Student: The target is cytochrome C from Alphaproteobacteria: MRKVIALGGAALMTALSITSVRAAEAPAKIQKDCAVCHQMSGPASPDLAARQTRKGPPLFFTGNKFRRDWLEAWLQKPTRIRPAGDFAPDHAAKGPEGDAVDAASLSGHPAVDAPAAKQIADYLMTLTPNTALLAKEDYTPGRVSARIGAMDFVKFKGCSGCHKDTPKYGGFSGPELHTAWQRLQPPFIVSYIRDPAAWEPRTLMPNKHLNTAGIHKLANYLRTIGEKPEKAK

The starting minibinder is: MNKIQYFKKFIDLMQKVQKIKDPDEKAKVFNEIFIIVDGLLKVVPPDRAELYFNHIKPILKIRDAPEEGIEALRKKL

In silico complex, binder last:
């Protein structure tokens, strides 16, 4: 009597049930190196002292925030996004035409080569804990003229008190916004304007309580100024 | 209090005032805010006080803080 042990098929069926729904475990080196300056895991700290003394923005929602192609290029040739760093009063000085950035007080961001930039971007783009915040936004990018959008941004909404919408105009206490469209995902732009504290509980950016049309007009302005080509070099 | 503790109170009070609808209650909270900012400007080095004020002023103006209170702070510099 042949005993048929035909149970080899069950092992193949169980191999198909492997579900990796989590972001890939980060290479320990990437997390360790970034964590020197960046918060690499959530939730965002409610502690304002931590916000005031941070050395860089949180990265644990990078995949909800940045455009992949921008991030990979930026890591190779970093530019200054926050003109006065993470706490502007520490990096300001009196200049001949009023307050100016004290460039000597600021540190640059380390650059990496193309293979490292790809590996870092591959990891950071998997960090998407706030997809539910983005899913609330029903934003289709539209158009507003640079003139009308600038009047809205500068005069009616006062964004230029803290943000530059050109390299030479606006406050320097927040990040520059003349490259915001190139670096940020459109739903993130809208979601952050709607409720900055939902992303960063101790942010200095106030909630202006704008309606959806007002928020979309600002995002459309950031599109208008951001779609102008940067110089090749 | 040090400058970090003053900034903490400033941000907490600014977040509180944006939720207030009653004008009299809002005015009381702005008075607290001006006291906190005055304290902050006194604990930072004197040669940096105007730099701190100039970074706080846009935040106050965005939330429609009373202009006379903003001017009173400026005049102490």
């Amino acid at each position: 009597m042949r005993k048929v042990i035909a149970l080899g098929g069950a092992a193949l069926m169980t191999a198909l049930s492997i579900t990796s729904v989590r972001a890939a475990e980060a290479p320990a080196k990437i997390q360790k190196d970034c964590a020197v300056c960046h918060q690499m895991s959530g939730p965002a700290s409610p502690d304002l002292a931590a916000r005031q003394t941070r050395k860089g923005p949180p990265l644990f929602f990078t995949g909800n925030k940045f455009r992949r192609d921008w991030l990979e290029a930026w890591l190779q040739k970093p530019t200054r996004i926050r003109p006065a760093g993470d706490f502007a009063p520490d990096h300001a000085a009196k200049g001949p035409e009023g307050d100016a950035v004290d460039a000597a007080s600021l540190s640059g961001h380390p650059a990496v080569d193309a293979p490292a930039a790809k590996q870092i971007a591959d990891y950071l783009m998997t960090l998407t804990p706030n997809t539910a915040l983005l899913a609330k936004e029903d934003y289709t990018p539209g158009r507003v003229s640079a003139r009308i959008g600038a009047m809205d941004f500068v005069k009616f909404k006062g964004c230029s008190g803290c943000h530059k919408d050109t390299p030479k105009y606006g406050g320097f206490s927040g990040p520059e916004l003349h490259t915001a469209w190139q670096r940020l995902q459109p739903p993130f732009i809208v979601s952050y304007i709607r409720d900055p504290a939902a992303w960063e509980p101790r942010t200095l950016m106030p909630n202006k309580h704008l309606n959806t049309a007002g928020i979309h007009k600002l995002a459309n302005y950031l599109r208008t100024i951001g779609e102008k080509p940067e110089k090749a070099k | 209090m040090n400058k970090i503790q003053y900034f903490k109170k400033f941000i907490d009070l600014m977040q509180k005032v944006q939720k207030i609808k009653d004008p009299d209650e809002k005015a009381k909270v702005f008075n607290e805010i001006f006291i906190i900012v005055d304290g902050l400007l006194k604990v930072v080095p004197p040669d940096r006080a105007e730099l701190y004020f100039n970074h706080i002023k846009p935040i106050l103006k965005i939330r429609d803080a009373p202009e006379e209170g903003i001017e009173a702070l400026r005049k102490k510099l």

Tutor: Every structure here, and every verdict on whether a swap helps, hurts or leaves binding alone, is computed rather than measured.

Student: K8D: keep or toss, binding-wise?

Tutor: Keep; predicted binding improves greatly. In the binder's first helix, Lys8 rests against target Leu48 but puts a positive charge near target Arg202. Asp8 retains the leucine contact and forms a salt bridge and a backbone hydrogen bond with that arginine, while binder Ile4, Phe7 and Ile11 gain contacts too. Relief of the repulsion probably matters, even though Asp8 sits near the target's negative Asp47. This variant becomes the current lead.

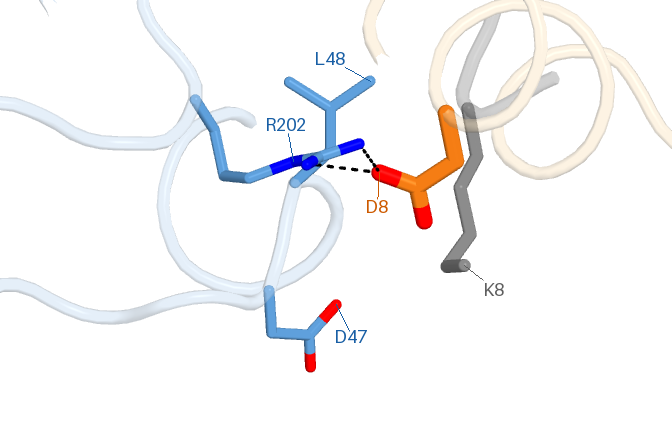
K8D, with the old side chain in gray, the new one in orange, and target Asp47, Leu48 and Arg202 in blue. Throughout, dashed lines are the polar contacts of just the one model drawn; the description keeps to bonds found in a majority of the models.

Student: Does the L51H variant outperform the current lead at binding?

Tutor: No, they are predicted to perform alike. Leu51, in the binder's third helix, lies against target Ala92, Ala93 and Asp99. Histidine keeps those partners and adds a hydrogen bond to the aspartate, which may only repay the cost of taking polar groups out of water. The lead keeps leucine.

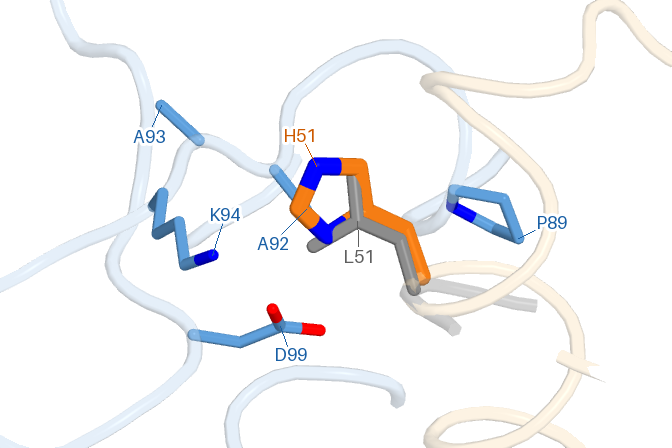
L51H beside target Pro89, Ala92, Ala93, Lys94 and Asp99.

Student: Does F7M strengthen how the binder holds onto the target?

Tutor: No, modelled binding stays roughly where it was. Phe7, in the binder's first helix, meets target Phe87 and Leu204, and methionine reaches both as well. A flexible nonpolar chain seems able to stand in for the ring, but Phe7 stays.

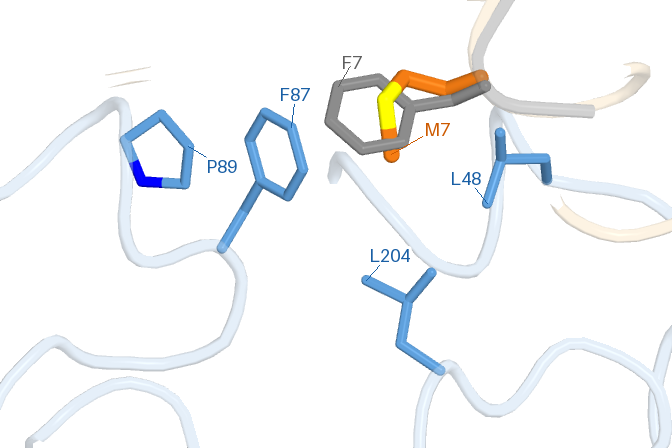
F7M among target Leu48, Phe87, Pro89 and Leu204.

Student: Is Y52K one to keep or toss?

Tutor: Toss; predicted binding worsens sharply. Tyr52, in the binder's third helix, leans on target Pro89 and hydrogen-bonds to target Asp90. The lysine variant cannot be placed reliably on the target, so its contacts are unknown. A plausible reading is that the proline wants a broad ring against it, which a slender, charged chain cannot supply even with an aspartate nearby.

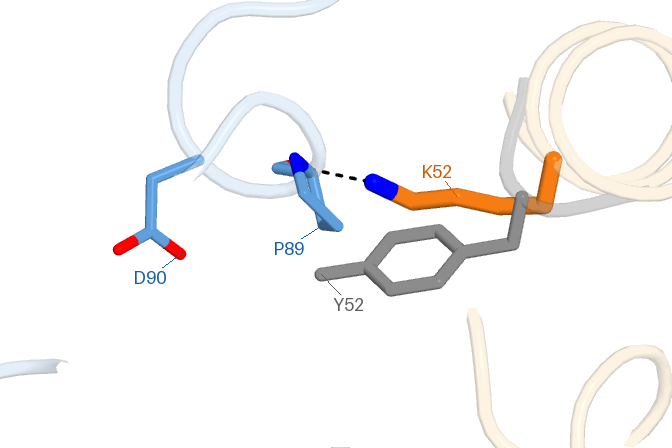
Y52K with target Pro89 and Asp90.

Student: Does the D8L variant bind better than the current lead?

Tutor: No, the predictions put them level. Binder Leu8 gives up the salt bridge to target Arg202 but escapes the like charge of target Asp47, and it nestles against the target's Leu48, Arg51 and Arg202. Since a neutral residue does as well as aspartate, the earlier gain probably owes more to removing lysine than to adding a salt bridge. Asp8 stays.

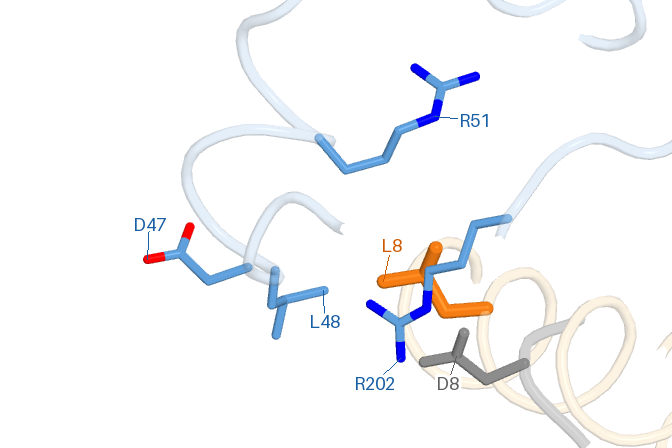
D8L near target Asp47, Leu48, Arg51 and Arg202.

Student: Do Q18S and H55L together strengthen the binder's hold?

Tutor: Yes, they strengthen predicted binding. In the binder's first helix, Ser18 touches target His209 and makes a backbone hydrogen bond with it, just as glutamine does. In the third helix, His55 contacts target Pro89, Ser173 and Leu204, whereas Leu55 sits against target Pro89 and Phe172. Binder Ile4 and Phe7 gain nonpolar contacts, while binder Tyr52 loses its hydrogen bond to target Asp90. Leucine may suit those greasy neighbors better, but neither swap is tested alone, so they share the credit. Both enter the current lead.

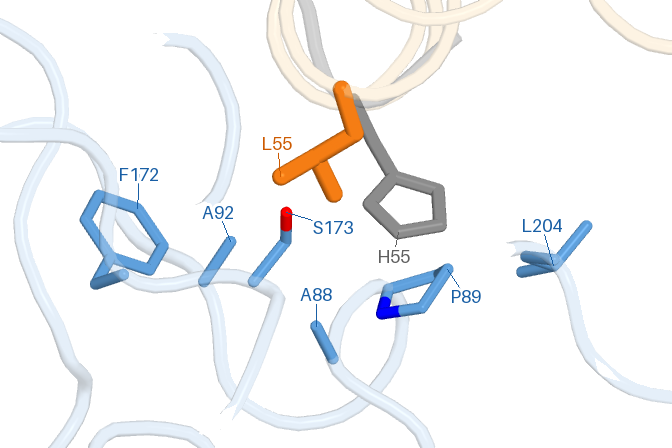
H55L amid target Ala88, Pro89, Ala92, Phe172, Ser173 and Leu204.

Student: L51H on this new lead: keep or toss?

Tutor: Either; computed binding is essentially unaffected. Binder His51 again hydrogen-bonds to target Asp99, and it trades a contact with target Lys94 for one with target Pro89. Elsewhere, binder Lys3 loses its salt bridge to target Asp90. Gains and losses appear to cancel, and Leu51 remains.

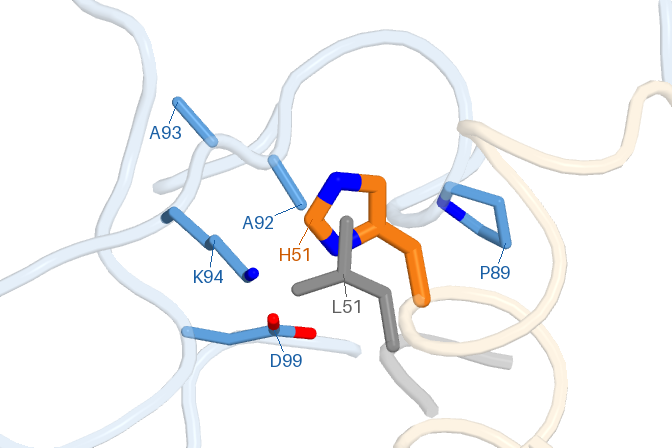
L51H alongside target Pro89, Ala92, Ala93, Lys94 and Asp99.

Student: Does the R63L variant outperform the current lead?

Tutor: Yes, it is predicted to bind better. Arg63, in the binder's third helix, touches target Pro206 and hydrogen-bonds to the backbone of target Asn207. Leucine keeps only the proline contact, but binder Met14 now reaches target Leu204 and Pro206. A compact nonpolar residue seems to let this hydrophobic patch fit together more closely, outweighing the lost bond. R63L is carried forward.

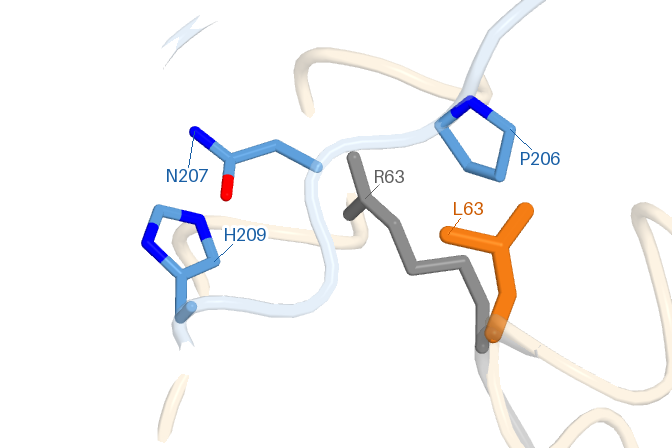
R63L next to target Pro206, Asn207 and His209.

Student: Does pairing I11L with P58Y tighten the hold on the target?

Tutor: No, predicted binding gets weaker. In the binder's first helix, Leu11 keeps isoleucine's partners, target Leu48, Arg202 and Leu204. In the third, Tyr58 meets target Gly161, as proline does. Those unchanged partners don't explain the drop. Farther off, binder Lys3 loses its salt bridge and binder Ile4 loses contact with target Leu48 and Phe87, so the fit may shift. Neither swap can be blamed alone, and neither is kept.

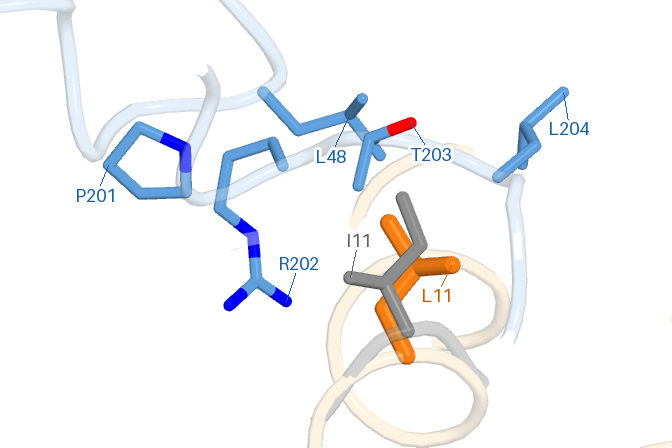
I11L with target Leu48, Pro201, Arg202, Thr203 and Leu204.

Student: What about R48K, keep or toss?

Tutor: Either; expected binding is about the same. Arg48, in the binder's third helix, hydrogen-bonds to the target backbone at Pro89 and Ala92. Lysine preserves the charge and the bond to the alanine, suggesting that the bond to the proline is dispensable. The lead retains arginine.

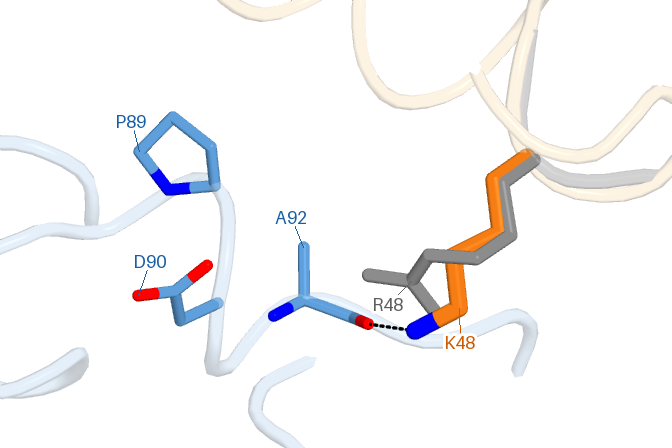
R48K near target Pro89, Asp90 and Ala92.

Student: Does the D47E variant beat the current lead at binding?

Tutor: No, they come out alike in the predictions. The binder's Asp47, in its third helix, only grazes target Lys94, and glutamate finds no lasting partner. Exchanging one acid for another at the fringe probably changes little that the target can sense. The lead is unchanged.

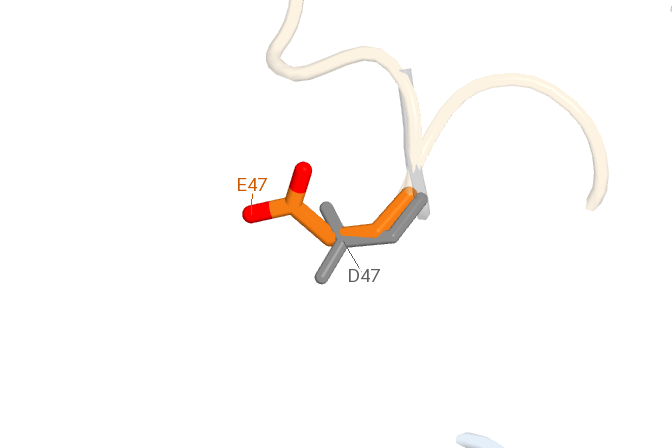
D47E on the binder, with no target residue close enough to be drawn.

Student: Does L63F strengthen the binder's grip?

Tutor: No, the modelled grip weakens. Binder Phe63 keeps leucine's contact with target Pro206 and adds target Asn207. However, binder Met14 loses target Leu204 and Pro206, and binder Asp8 loses a hydrogen bond to the backbone of target Leu48. Those Met14 contacts are missing with either arginine or phenylalanine at position 63, so larger side chains may disturb the neighboring fit. Leu63 stays.

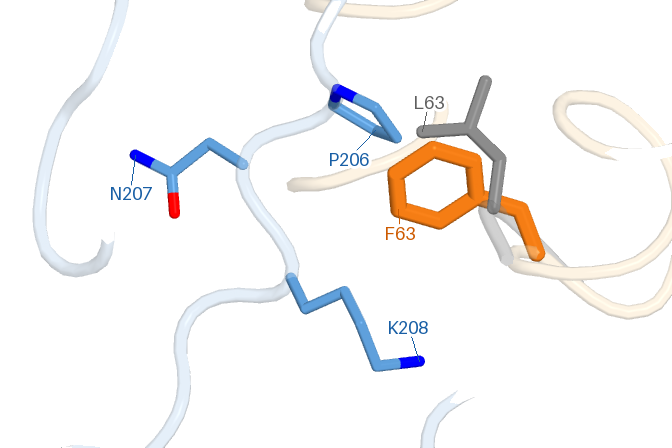
L63F beside target Pro206, Asn207 and Lys208.

Student: I11Y plus L51T: keep or toss?

Tutor: Toss; binding is predicted to worsen. Binder Ile11 spans target Leu48, Arg202 and Leu204, whereas tyrosine leaves both leucines and touches target Arg202 and Thr203. Binder Thr51 gains a hydrogen bond to target Asp99 but no longer reaches target Ala93 or Lys94. Binder Ile59 also loses target Leu204, and binder Asp8 and Gln15 lose bonds to the target backbone. Poorer cover of the leucines is a plausible cause, though the swaps' effects cannot be separated.

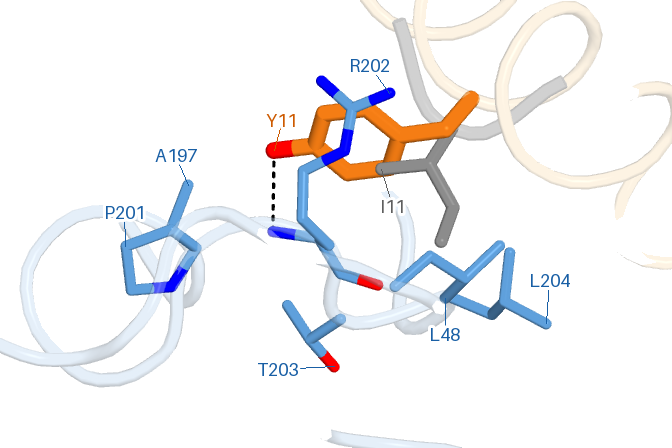
I11Y among target Leu48, Ala197, Pro201, Arg202, Thr203 and Leu204.

Student: Does the F7Y variant outperform the current lead?

Tutor: No, their computed binding is similar. In this lead, binder Phe7 contacts target Leu48, Phe87 and Pro89. Tyrosine keeps them all and also reaches target Leu204. The ring seems to do the same job with or without a hydroxyl, and Phe7 remains.

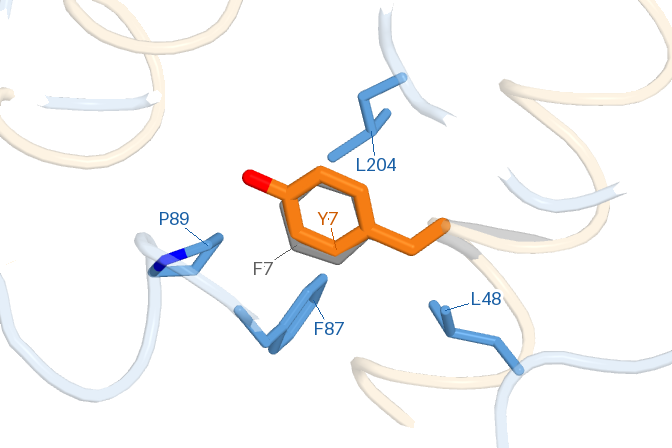
F7Y with target Leu48, Phe87, Pro89 and Leu204.

Student: Does D8E make the binder hold on more firmly?

Tutor: No, predicted binding hardly moves. Like aspartate, binder Glu8 touches target Asp47 and Leu48, hydrogen-bonds to that leucine's backbone and forms a salt bridge with target Arg202. Only the backbone hydrogen bond with the arginine goes. This fits the idea that the position mainly needs to avoid positive charge. The lead keeps Asp8.

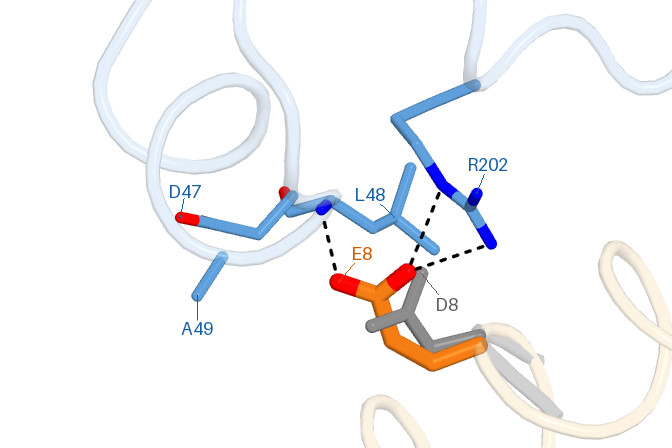
D8E near target Asp47, Leu48, Ala49 and Arg202.

Student: L51A: keep or toss, as far as binding goes?

Tutor: Either; modelled binding is much the same. Binder Ala51 still touches target Ala92 and Ala93 but falls short of target Lys94 and Asp99. Binder Asn54 gains contact with that aspartate, and binder Leu55 with target Ala88 and Ala92, which may compensate. Leu51 stays.

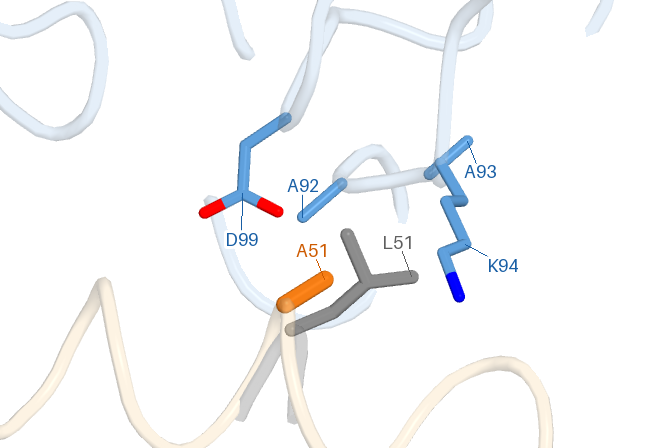
L51A beside target Ala92, Ala93, Lys94 and Asp99.

Student: Which variant is best overall?

Tutor: The one carrying K8D, Q18S, H55L and R63L, which is predicted to bind far better than the start and has a confidently modelled interface. Its sequence is: MNKIQYFDKFIDLMQKVSKIKDPDEKAKVFNEIFIIVDGLLKVVPPDRAELYFNLIKPILKILDAPEEGIEALRKKL

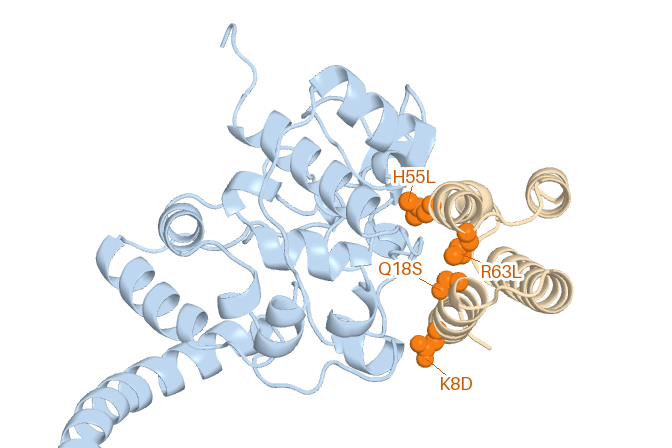
The whole final complex, with the target in pale blue, the binder in pale orange and the side chains that differ from the start as orange spheres.

Student: So what does this target want from a binder?

Tutor: The predictions favor a largely nonpolar face built from the binder's first and third helices. Binder Ile4, Phe7 and Ile11 together cover target Leu48, Phe87 and Leu204. Binder Tyr52 and Leu55 meet target Pro89, while binder Met14, Ile59, Ile62 and Leu63 gather around target Pro206. Beside target Arg202, they favor aspartate, glutamate or leucine at binder position 8. They also prefer leucine to arginine or phenylalanine at 63, and favor the binder's Ser18 and Leu55 as a pair.

Binder position 7 accepts methionine or tyrosine, 47 and 48 accept swaps that preserve charge, and 51 accepts histidine or alanine, all without predicted gain. What the predictions discourage most is lysine at 8 or in place of Tyr52, followed by bulkier residues at 63 and the pairs I11L with P58Y and I11Y with L51T.